An antibody Fv against the receiver domain of a Ktedonobacter response regulator

The site on this target asks a binder to do two things at once. Two helices present tyrosine, phenylalanine and leucine side chains that favor greasy contact, while the glutamines, the serine and the exposed backbone of the nearby loops need polar partners. A binder that covers only the greasy part leaves polar groups unsatisfied, and one that is too polar gives up the contact area that the aromatic rings offer. The target is a response regulator receiver protein, a family of signaling domains typically switched by phosphorylation of an aspartate. The binder is an antibody Fv, a heavy chain variable domain paired with a light chain one. Every structure and every outcome described here is computed, and none has been measured.

Target sequence: MPKRVLVVEDEADIQTAVRTLLENSDYEVTSAENGLVALELLEQGLQPDILLLDLMTPSMSGYSLLYELHRRGISNTFSTIVMSGDVLTKQQIDLFGIKGFISKPFDIDELQAMIASV

Starting binder, heavy chain then light chain: VH: EVQLVESGGGLVQPGGSLRLSCAASGFTFSKYAMTWVRQAPGKGLEWVSVIRSNGNTYYADSVKGRFTISRHNSKNTLFLQMNSLRAEDTAVYYCARFLFLQGNLVWGQGTTVTVSS VL: DIQMTQSPSSLSASVGDRVTITCRASQSVDVHLNWYQQKPGKAPKLLIFAIDLADTGAPSRFSGSGSGTDFTLTISSLQPEDFATYYCQQYDSSGRQTFGQGTKLEIK

The two are predicted to dock like this:
């Protein structure tokens, strides 16, 4: 069974690039343009193995998604990898169950290695 | 341990200039947003400026055009260049490490700027 | 810009009292609402972030609540070290911040 990746990214060119990369690596990809859409998909029964979450968006809905996953107690039901321009604290990593972090701008090889490691 | 130490405060006449510094240690400085927050005597907290890890800068309207935030990542130092100072700029100036969600998580102890004739 | 209004501006209370401080934003701030404590002569200290999540060093008697535009900081049983000024804060995606004007909590 291919691993299922939910990619949360509002920049269309980045979303397309990540989807293409992952599908060529035999991942099953679902795209969400922001954290609200991602939450709706999860509420409708989407069961990803991996959440790939871009926090660098004008809406900041990625932070709202992390908060909501935490409040529902479901942060550990999949492996969360965060893409961000800033690093995360140990408290944030522990609080939200974050398994991986990729700095933006990111290297495609770094992204592939991170996804494979979780 | 994360530490922030401000310096460069002092007494200055209106219209003058000062440059504040904030020395950072205990974390990867270049990866974090850094902010200045000030507090006039007996008053509340007022955000002044932020510099993001990507170098983007933002300012409160009250200081825009007069203050410049900058950073020297290899020296782990944040700066605030303050020009055309006014009496209302008199305050304790704090630097802080800013994170989304957690806000100003780590603060320095502040440096005092007094603008008076 | 978003305005943050705290109520009350000051209050007096006794050790053991339950205290509530409110913060109203001029528009929705989603989850981006924090609370700070500041003692005289000291830098502010984060207590609560994201509405109701406690910072690691925050005593359990501090709790946050609210949503949208209306938020509350509660101290369940006031201790002598809690006499301080409390600030709410919001921030936007740029990292611009707005603080409430503060609530000074004094010993009755």
């Amino acid at each position: 069974m291919p691993k299922r990746v939910l990619v949360v990214e509002d920049e269309a060119d980045i979303q397309t690039a990540v989807r293409t990369l992952l599908e060529n690596s035999d991942y099953e990809v679902t795209s969400a343009e922001n954290g609200l859409v991602a939450l709706e998909l999860l509420e409708q029964g989407l069961q990803p193995d991996i959440l790939l979450l871009d926090l660098m968006t004008p809406s900041m809905s990625g932070y709202s998604l992390l908060y909501e996953l935490h409040r529902r107690g479901i942060s550990n039901t999949f492996s969360t990898i965060v893409m961000s321009g800033d690093v995360l604290t140990k408290q944030q990593i522990d609080l939200f169950g974050i398994k991986g972090f990729i700095s933006k701008p990111f290297d495609i090889d770094e992204l592939q290695a991170m996804i494979a490691s979780v | 341990e994360v530490q922030l130490v401000e310096s460069g405060g002092g007494l200055v006449q209106p219209g003058g200039s000062l440059r504040l510094s904030c020395a950072a240690s205990g974390f990867t400085f270049s990866k974090y947003a850094m902010t200045w927050v000030r507090q006039a005597p007996g008053k509340g907290l007022e955000w002044v400026s932020v510099i993001r890890s990507n170098g983007n800068t933002y300012y409160a309207d009250s200081v825009k055009g007069r203050f410049t935030i900058s950073r020297h990542n290899s020296k782990n130092t944040l700066f605030l260049q303050m020009n055309s100072l006014r009496a209302e700029d008199t305050a304790v100036y704090y630097c802080a490490r800013f994170l989304f969600l957690q806000g100003n998580l780590v603060w320095g102890q502040g440096t005092t700027v007094t603008v008076s004739s | 810009d978003i305005q943050m209004t705290q109520s009350p501006s000051s209050l007096s209370a006794s050790v053991g009292d339950r205290v509530t401080i409110t913060c109203r934003a001029s528009q929705s701030v989603d989850v981006h609402l924090n609370w700070y404590q500041q003692k005289p002569g000291k830098a502010p200290k984060l207590l609560i972030f994201a509405i109701d999540l406690a910072d690691t060093g925050a005593p359990s008697r501090f709790s946050g609540s609210g949503s949208g535009t209306d938020f509350t900081l509660t101290i369940s049983s006031l201790q002598p070290e809690d006499f301080a000024t409390y600030y709410c804060q919001q921030y936007d995606s740029s990292g611009r911040q707005t603080f409430g004007q503060g609530t000074k909590l004094e010993i009755k």

Binder residues carry the prefix H: or L:, and target residues are named as the target's. Numbering simply runs along each chain as shown, so it doesn't follow a standard antibody scheme.

In the starting model, the heavy chain reaches the target mainly through CDR-H3. H:F100 sits against the target's M60 and Y63, H:L101 against its Y63 and F96, and H:Q102 hydrogen-bonds to its T89, Q91 and Q92. H:K31 and H:Y32 in CDR-H1 rest on the target's V87. The light chain covers the other side: L:D30 hydrogen-bonds to the target's S64, L:D52 to its Y67, and L:S93 to the backbone of its P58, while L:F49 and L:L53 supply greasy contact. This starting binder is the first parent.

The first mutant carries H:L99Q, in CDR-H3, and is predicted to bind far worse than the parent. In the parent, H:L99 lies against the target's T89. The mutation swaps a greasy side chain for a polar amide of similar length, but the model gives no trustworthy placement for the glutamine, so the contacts can't explain the drop. The parent stays as it was.

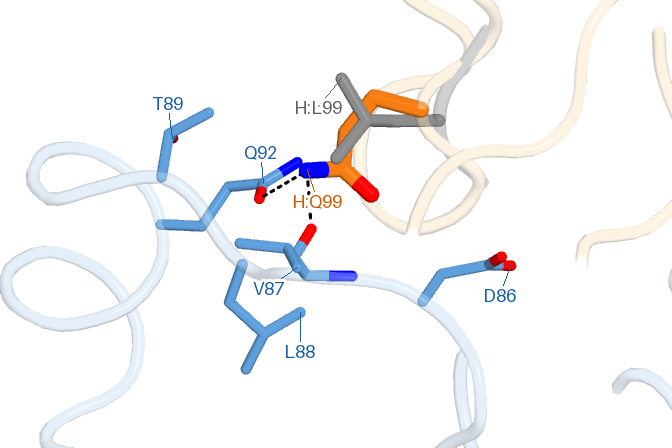
H:L99Q with the target's D86, V87, L88, T89 and Q92; the old side chain is gray, the new one orange and the target's residues blue. Throughout, dashed lines are the polar contacts of just the one model drawn; only those that persist from model to model count as bonds in the text.

Next comes L:H32F, in CDR-L1, and this mutant is predicted to bind better than the parent. The histidine touches the target's M60; the phenylalanine keeps that contact and adds the target's Y63. Nearby, L:S93 loses its contact with the target's P58, apparently a price worth paying. A likely reason for the gain is that a nonpolar aromatic ring suits a methionine and a tyrosine better than the more polar histidine does. L:F32 is carried forward in the new parent.

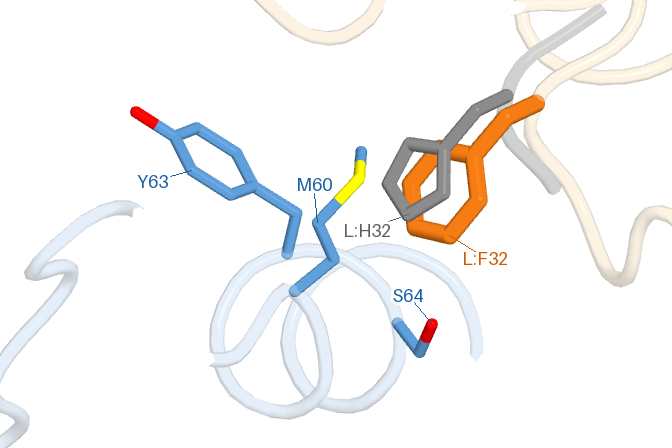
L:H32F with the target's M60, Y63 and S64.

L:Y91L, in CDR-L3, leaves predicted affinity about where it was. The tyrosine makes only a marginal contact with the target's M60, and the leucine makes no lasting one with any target residue. With so little at stake in the parent, there is probably little to lose. The parent keeps L:Y91.

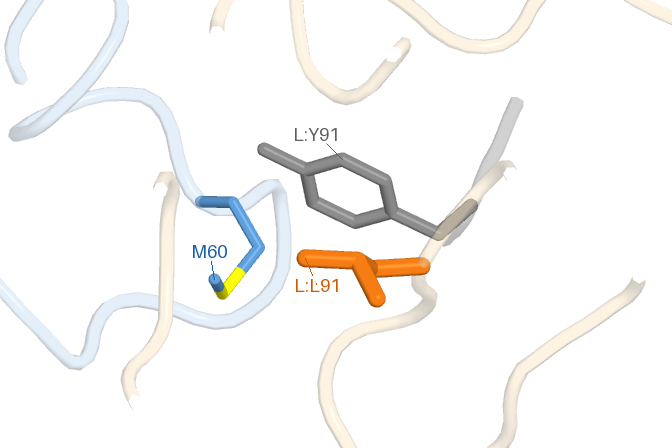
L:Y91L with the target's M60.

H:Y32F, in CDR-H1, also makes no real difference to predicted binding. The mutation removes only the hydroxyl group, and both rings lie against the target's V87. The inference is that the ring provides whatever this position contributes, and that the hydroxyl adds little. The parent keeps H:Y32.

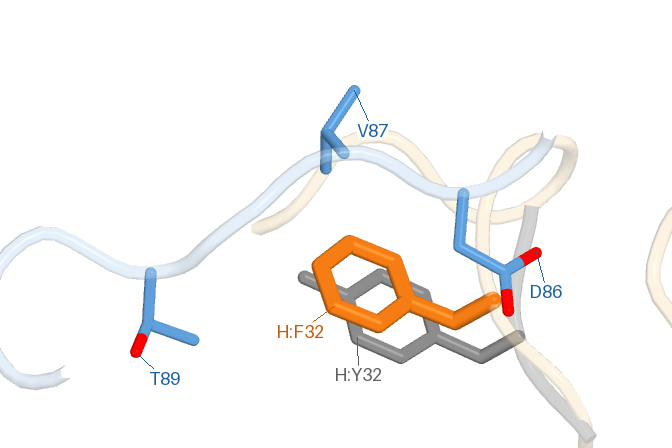
H:Y32F with the target's D86, V87 and T89.

The mutation L:A54Y, in CDR-L2, gives a mutant predicted to bind about as well as the parent. Alanine grazes the target's Q91, and so does the much larger tyrosine. The extra size seems to find nothing new to hold, which would fit the flat result. L:A54 stays in the parent.

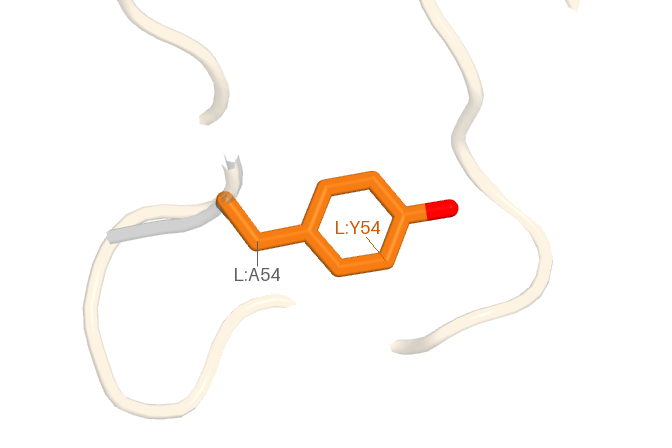
L:A54Y, with no target residue close enough to be drawn.

One position along, L:D55Y is predicted to bind better than the parent. The contacts at the position itself don't account for this, since aspartate and tyrosine both make only slight contact with the target's Q91. The changes appear around it: the backbone of L:T56 now hydrogen-bonds to the target's Q91, and L:S93 regains its contact with the target's P58, while H:L99 gives up its contact with the target's T89. Those two gains may be part of the improvement, though the model doesn't establish it. L:Y55 joins L:F32 in the new parent.

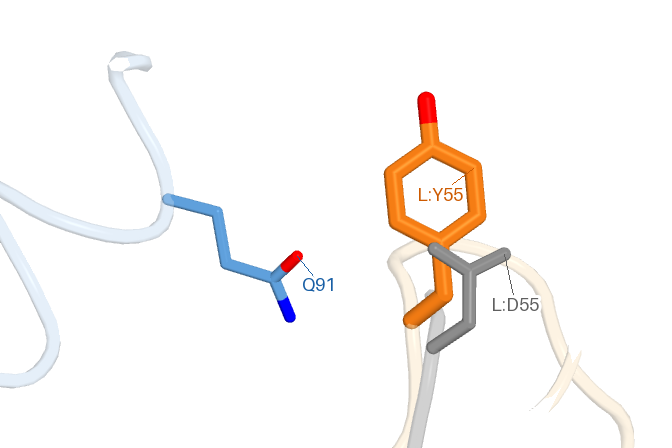
L:D55Y with the target's Q91.

H:L101V, in CDR-H3, is expected to hurt binding badly. The parent's leucine sits against the target's Y63 and F96, two aromatic residues on different helices. Valine is also greasy but shorter, and may not fill the same space. The model can't place it reliably, so its new contacts remain unknown. The parent is unchanged.

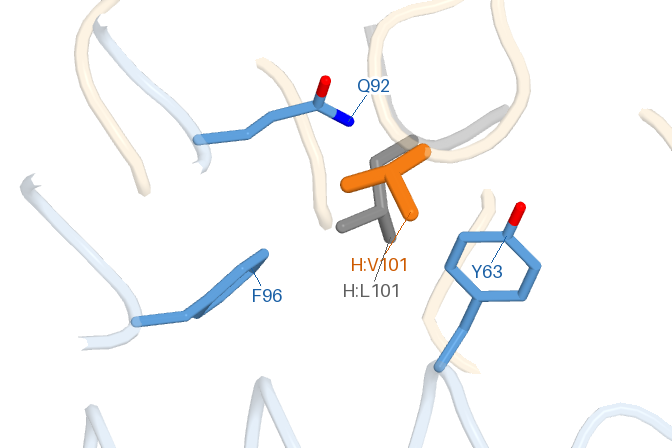
H:L101V with the target's Y63, Q92 and F96.

With L:D30H, in CDR-L1, predicted affinity is lower than the parent's, by a clear but not extreme margin. The aspartate hydrogen-bonds to the target's S64, whereas the histidine settles into no lasting contact with the target. L:S93 also loses its contact with the target's P58. The missing hydrogen bond is the simplest explanation for the loss. The parent keeps L:D30.

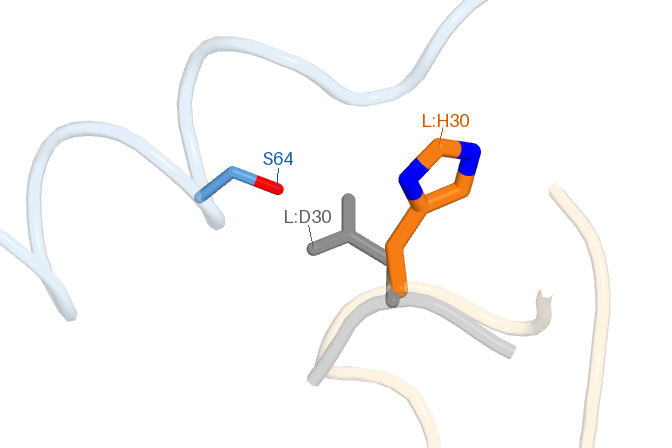
L:D30H with the target's S64.

L:S93F, in CDR-L3, is predicted to bind far worse than the parent. The serine is small and does two jobs: its side chain hydrogen-bonds to the backbone of the target's P58, and it nestles against the target's P58 and M60. The phenylalanine finds greasy contact elsewhere, with the target's M56, S61 and Y63, but it can't make the side-chain hydrogen bond. Meanwhile H:F100 and L:F32 both lose the target's M60. It seems that the large ring disturbs a region where its neighbors already fit. The parent retains L:S93.

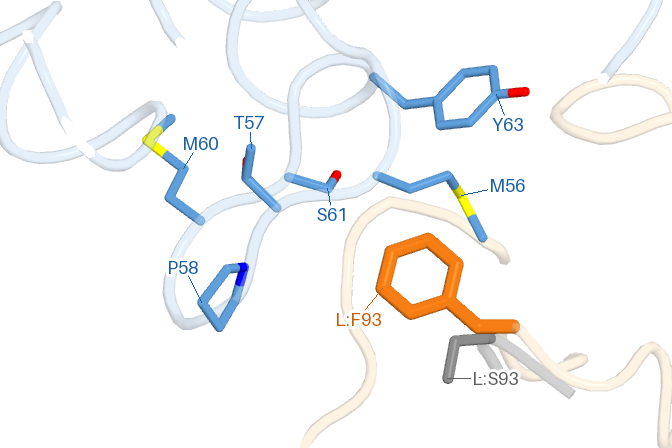
L:S93F with the target's M56, T57, P58, M60, S61 and Y63.

The following mutant combines L:D30E, in CDR-L1, with L:A50M, in CDR-L2, and is predicted to bind far worse than the parent. Taken one contact at a time, it looks sound. L:E30 still hydrogen-bonds to the target's S64, L:M50 keeps alanine's contact with the target's Y67 and adds F96, and H:L101 gains the target's Q92. Against that, the backbone of H:F100 loses its hydrogen bond to the target's Q92, and L:S93 again loses the target's P58. Both new side chains are longer, which may shift the surrounding fit, but the pair was modelled together and the blame can't be divided. Neither mutation is kept.

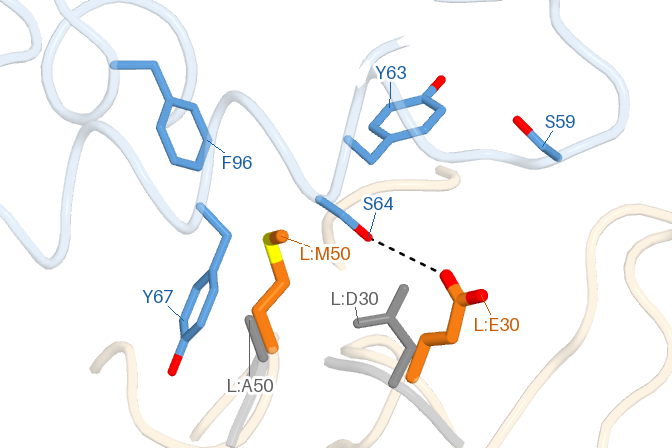
L:A50M and L:D30E with the target's S59, Y63, S64, Y67 and F96.

L:F32W, in CDR-L1, is paired with L:L53V, in CDR-L2, and the pair is expected to hurt binding severely. In the parent, L:F32 touches the target's M60 and Y63, and L:L53 lies against its Y67, L95 and F96. One mutation enlarges a side chain and the other trims one, so either could spoil the fit. Neither new residue has a dependable position in the model, and the result doesn't say which matters more. The parent keeps both original residues.

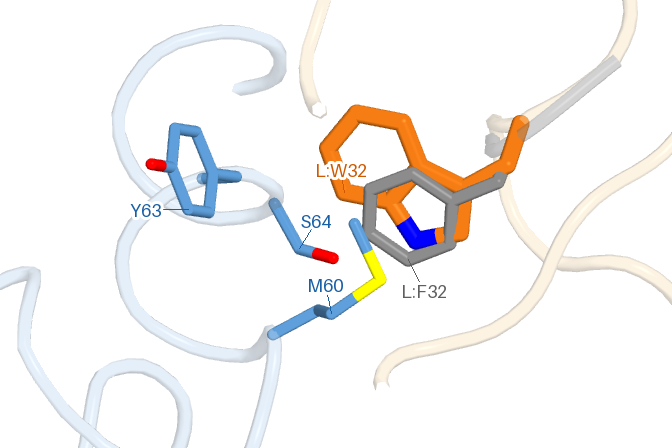
L:F32W with the target's M60, Y63 and S64.

L:D52L, in CDR-L2, has a far lower predicted affinity than the parent. The aspartate both hydrogen-bonds to the target's Y67 and lies against it. Leucine is similar in size, but its side chain can't hydrogen-bond, and this is the likeliest reason for the loss. The model offers no reliable view of where the leucine goes. L:D52 remains.

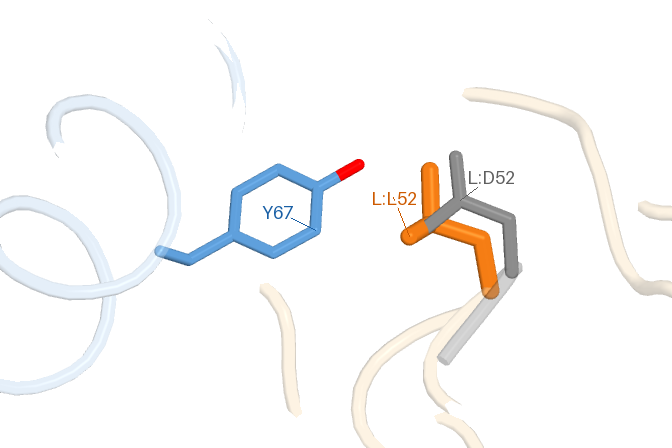
L:D52L with the target's Y67.

Another double mutant joins H:Y32L, in CDR-H1, to L:F49Y, a framework position of the light chain, and it is predicted to bind far worse than the parent. H:Y32 rests on the target's V87, and L:F49 on its Q91 and L95. The first mutation removes an aromatic ring, while the second adds a hydroxyl where the parent has a purely greasy contact. Either change might be costly, but no trustworthy placement exists for either residue, and the two effects can't be separated. The parent carries on unaltered.

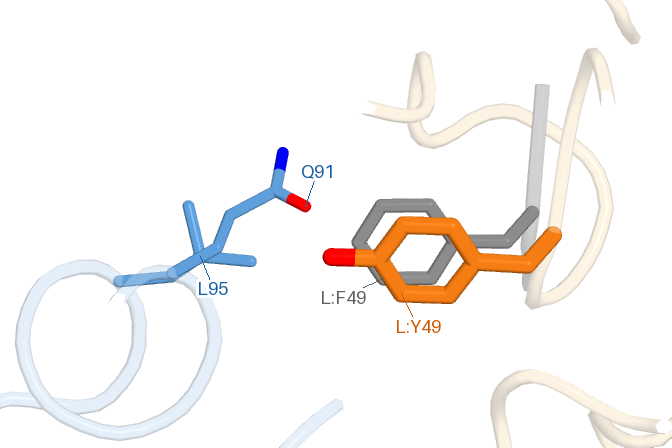
L:F49Y with the target's Q91 and L95.

H:L99Q now returns, this time together with L:A54T in CDR-L2, and the mutant is predicted to bind better than the parent. In this parent, H:L99 makes only faint contact with the target's V87 and T89. The glutamine's side chain hydrogen-bonds to the backbone of the target's V87 and rests against T89. L:T54 keeps the backbone hydrogen bond to the target's Q91 that L:A54 already makes. The new polar contact at H:Q99 is a plausible source of the gain, but the two mutations came together. The same glutamine fared badly in the starting binder, which lacked L:F32, L:Y55 and L:T54, and the contacts don't show which difference matters. Both mutations enter the new parent.

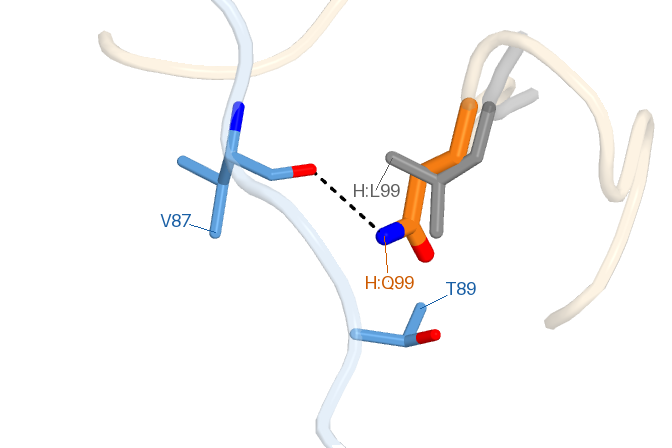
H:L99Q with the target's V87 and T89.

H:F100I, in CDR-H3, is predicted to bind far worse than the parent. Isoleucine keeps the contacts with the target's Y63 and D86, as well as the backbone hydrogen bond to its Q92, but loses the target's M60. L:S93 also loses its hydrogen bond to the backbone of the target's P58. Isoleucine is greasy too, so what it probably lacks is the reach of the flat aromatic ring. The parent keeps H:F100.

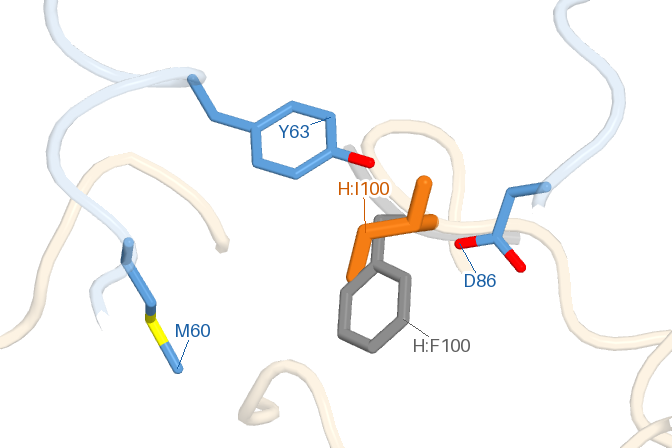
H:F100I with the target's M60, Y63 and D86.

The best design overall is therefore the parent that holds H:L99Q, L:H32F, L:A54T and L:D55Y, and it is predicted to bind far better than the starting binder.

Best design, heavy chain then light chain: VH: EVQLVESGGGLVQPGGSLRLSCAASGFTFSKYAMTWVRQAPGKGLEWVSVIRSNGNTYYADSVKGRFTISRHNSKNTLFLQMNSLRAEDTAVYYCARFQFLQGNLVWGQGTTVTVSS VL: DIQMTQSPSSLSASVGDRVTITCRASQSVDVFLNWYQQKPGKAPKLLIFAIDLTYTGAPSRFSGSGSGTDFTLTISSLQPEDFATYYCQQYDSSGRQTFGQGTKLEIK

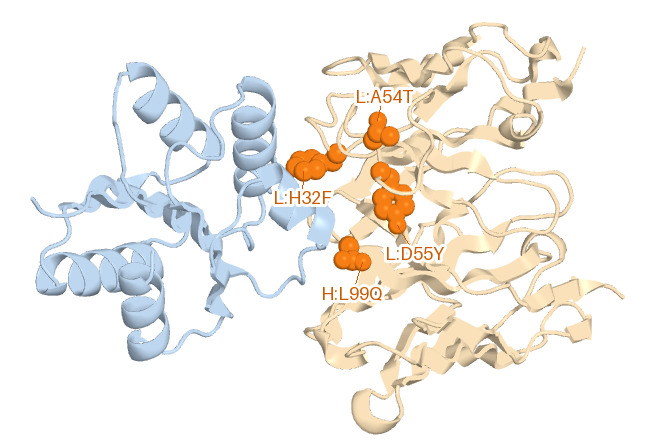
The whole complex of the best design, with the target pale blue, the binder pale orange and the side chains that differ from the start shown as orange spheres.

For this target, the predictions favor a binder that sets greasy side chains against the helices and places a few exact polar groups around them. At H:100 they favor phenylalanine, facing the target's M60 and Y63, and at H:101 leucine, between its Y63 and F96; a smaller or differently shaped greasy residue is no substitute at either. L:32 favors phenylalanine over histidine, while tryptophan there remains doubtful because it was tried only alongside L:L53V.

The polar positions are just as demanding. L:52 wants an aspartate for the target's Y67, and L:93 a small serine that can reach the backbone of its P58. L:30 wants an aspartate for the target's S64; histidine is worse, and glutamate is unproven because it came with L:A50M. Glutamine at H:99 looks useful in the best design, but its value seems to depend on the residues around it.

Some positions are more forgiving. H:32 accepts tyrosine or phenylalanine, and L:91 tolerates leucine. L:54 tolerates tyrosine, and threonine is acceptable in the company of H:Q99. Tyrosine is favored over aspartate at L:55, for reasons the contacts leave open. What to avoid, on these predictions, is trading a hydrogen-bonding side chain for a greasy one, forcing bulk in beside the target's P58, or judging a mutation by its own contacts while ignoring what its neighbors lose.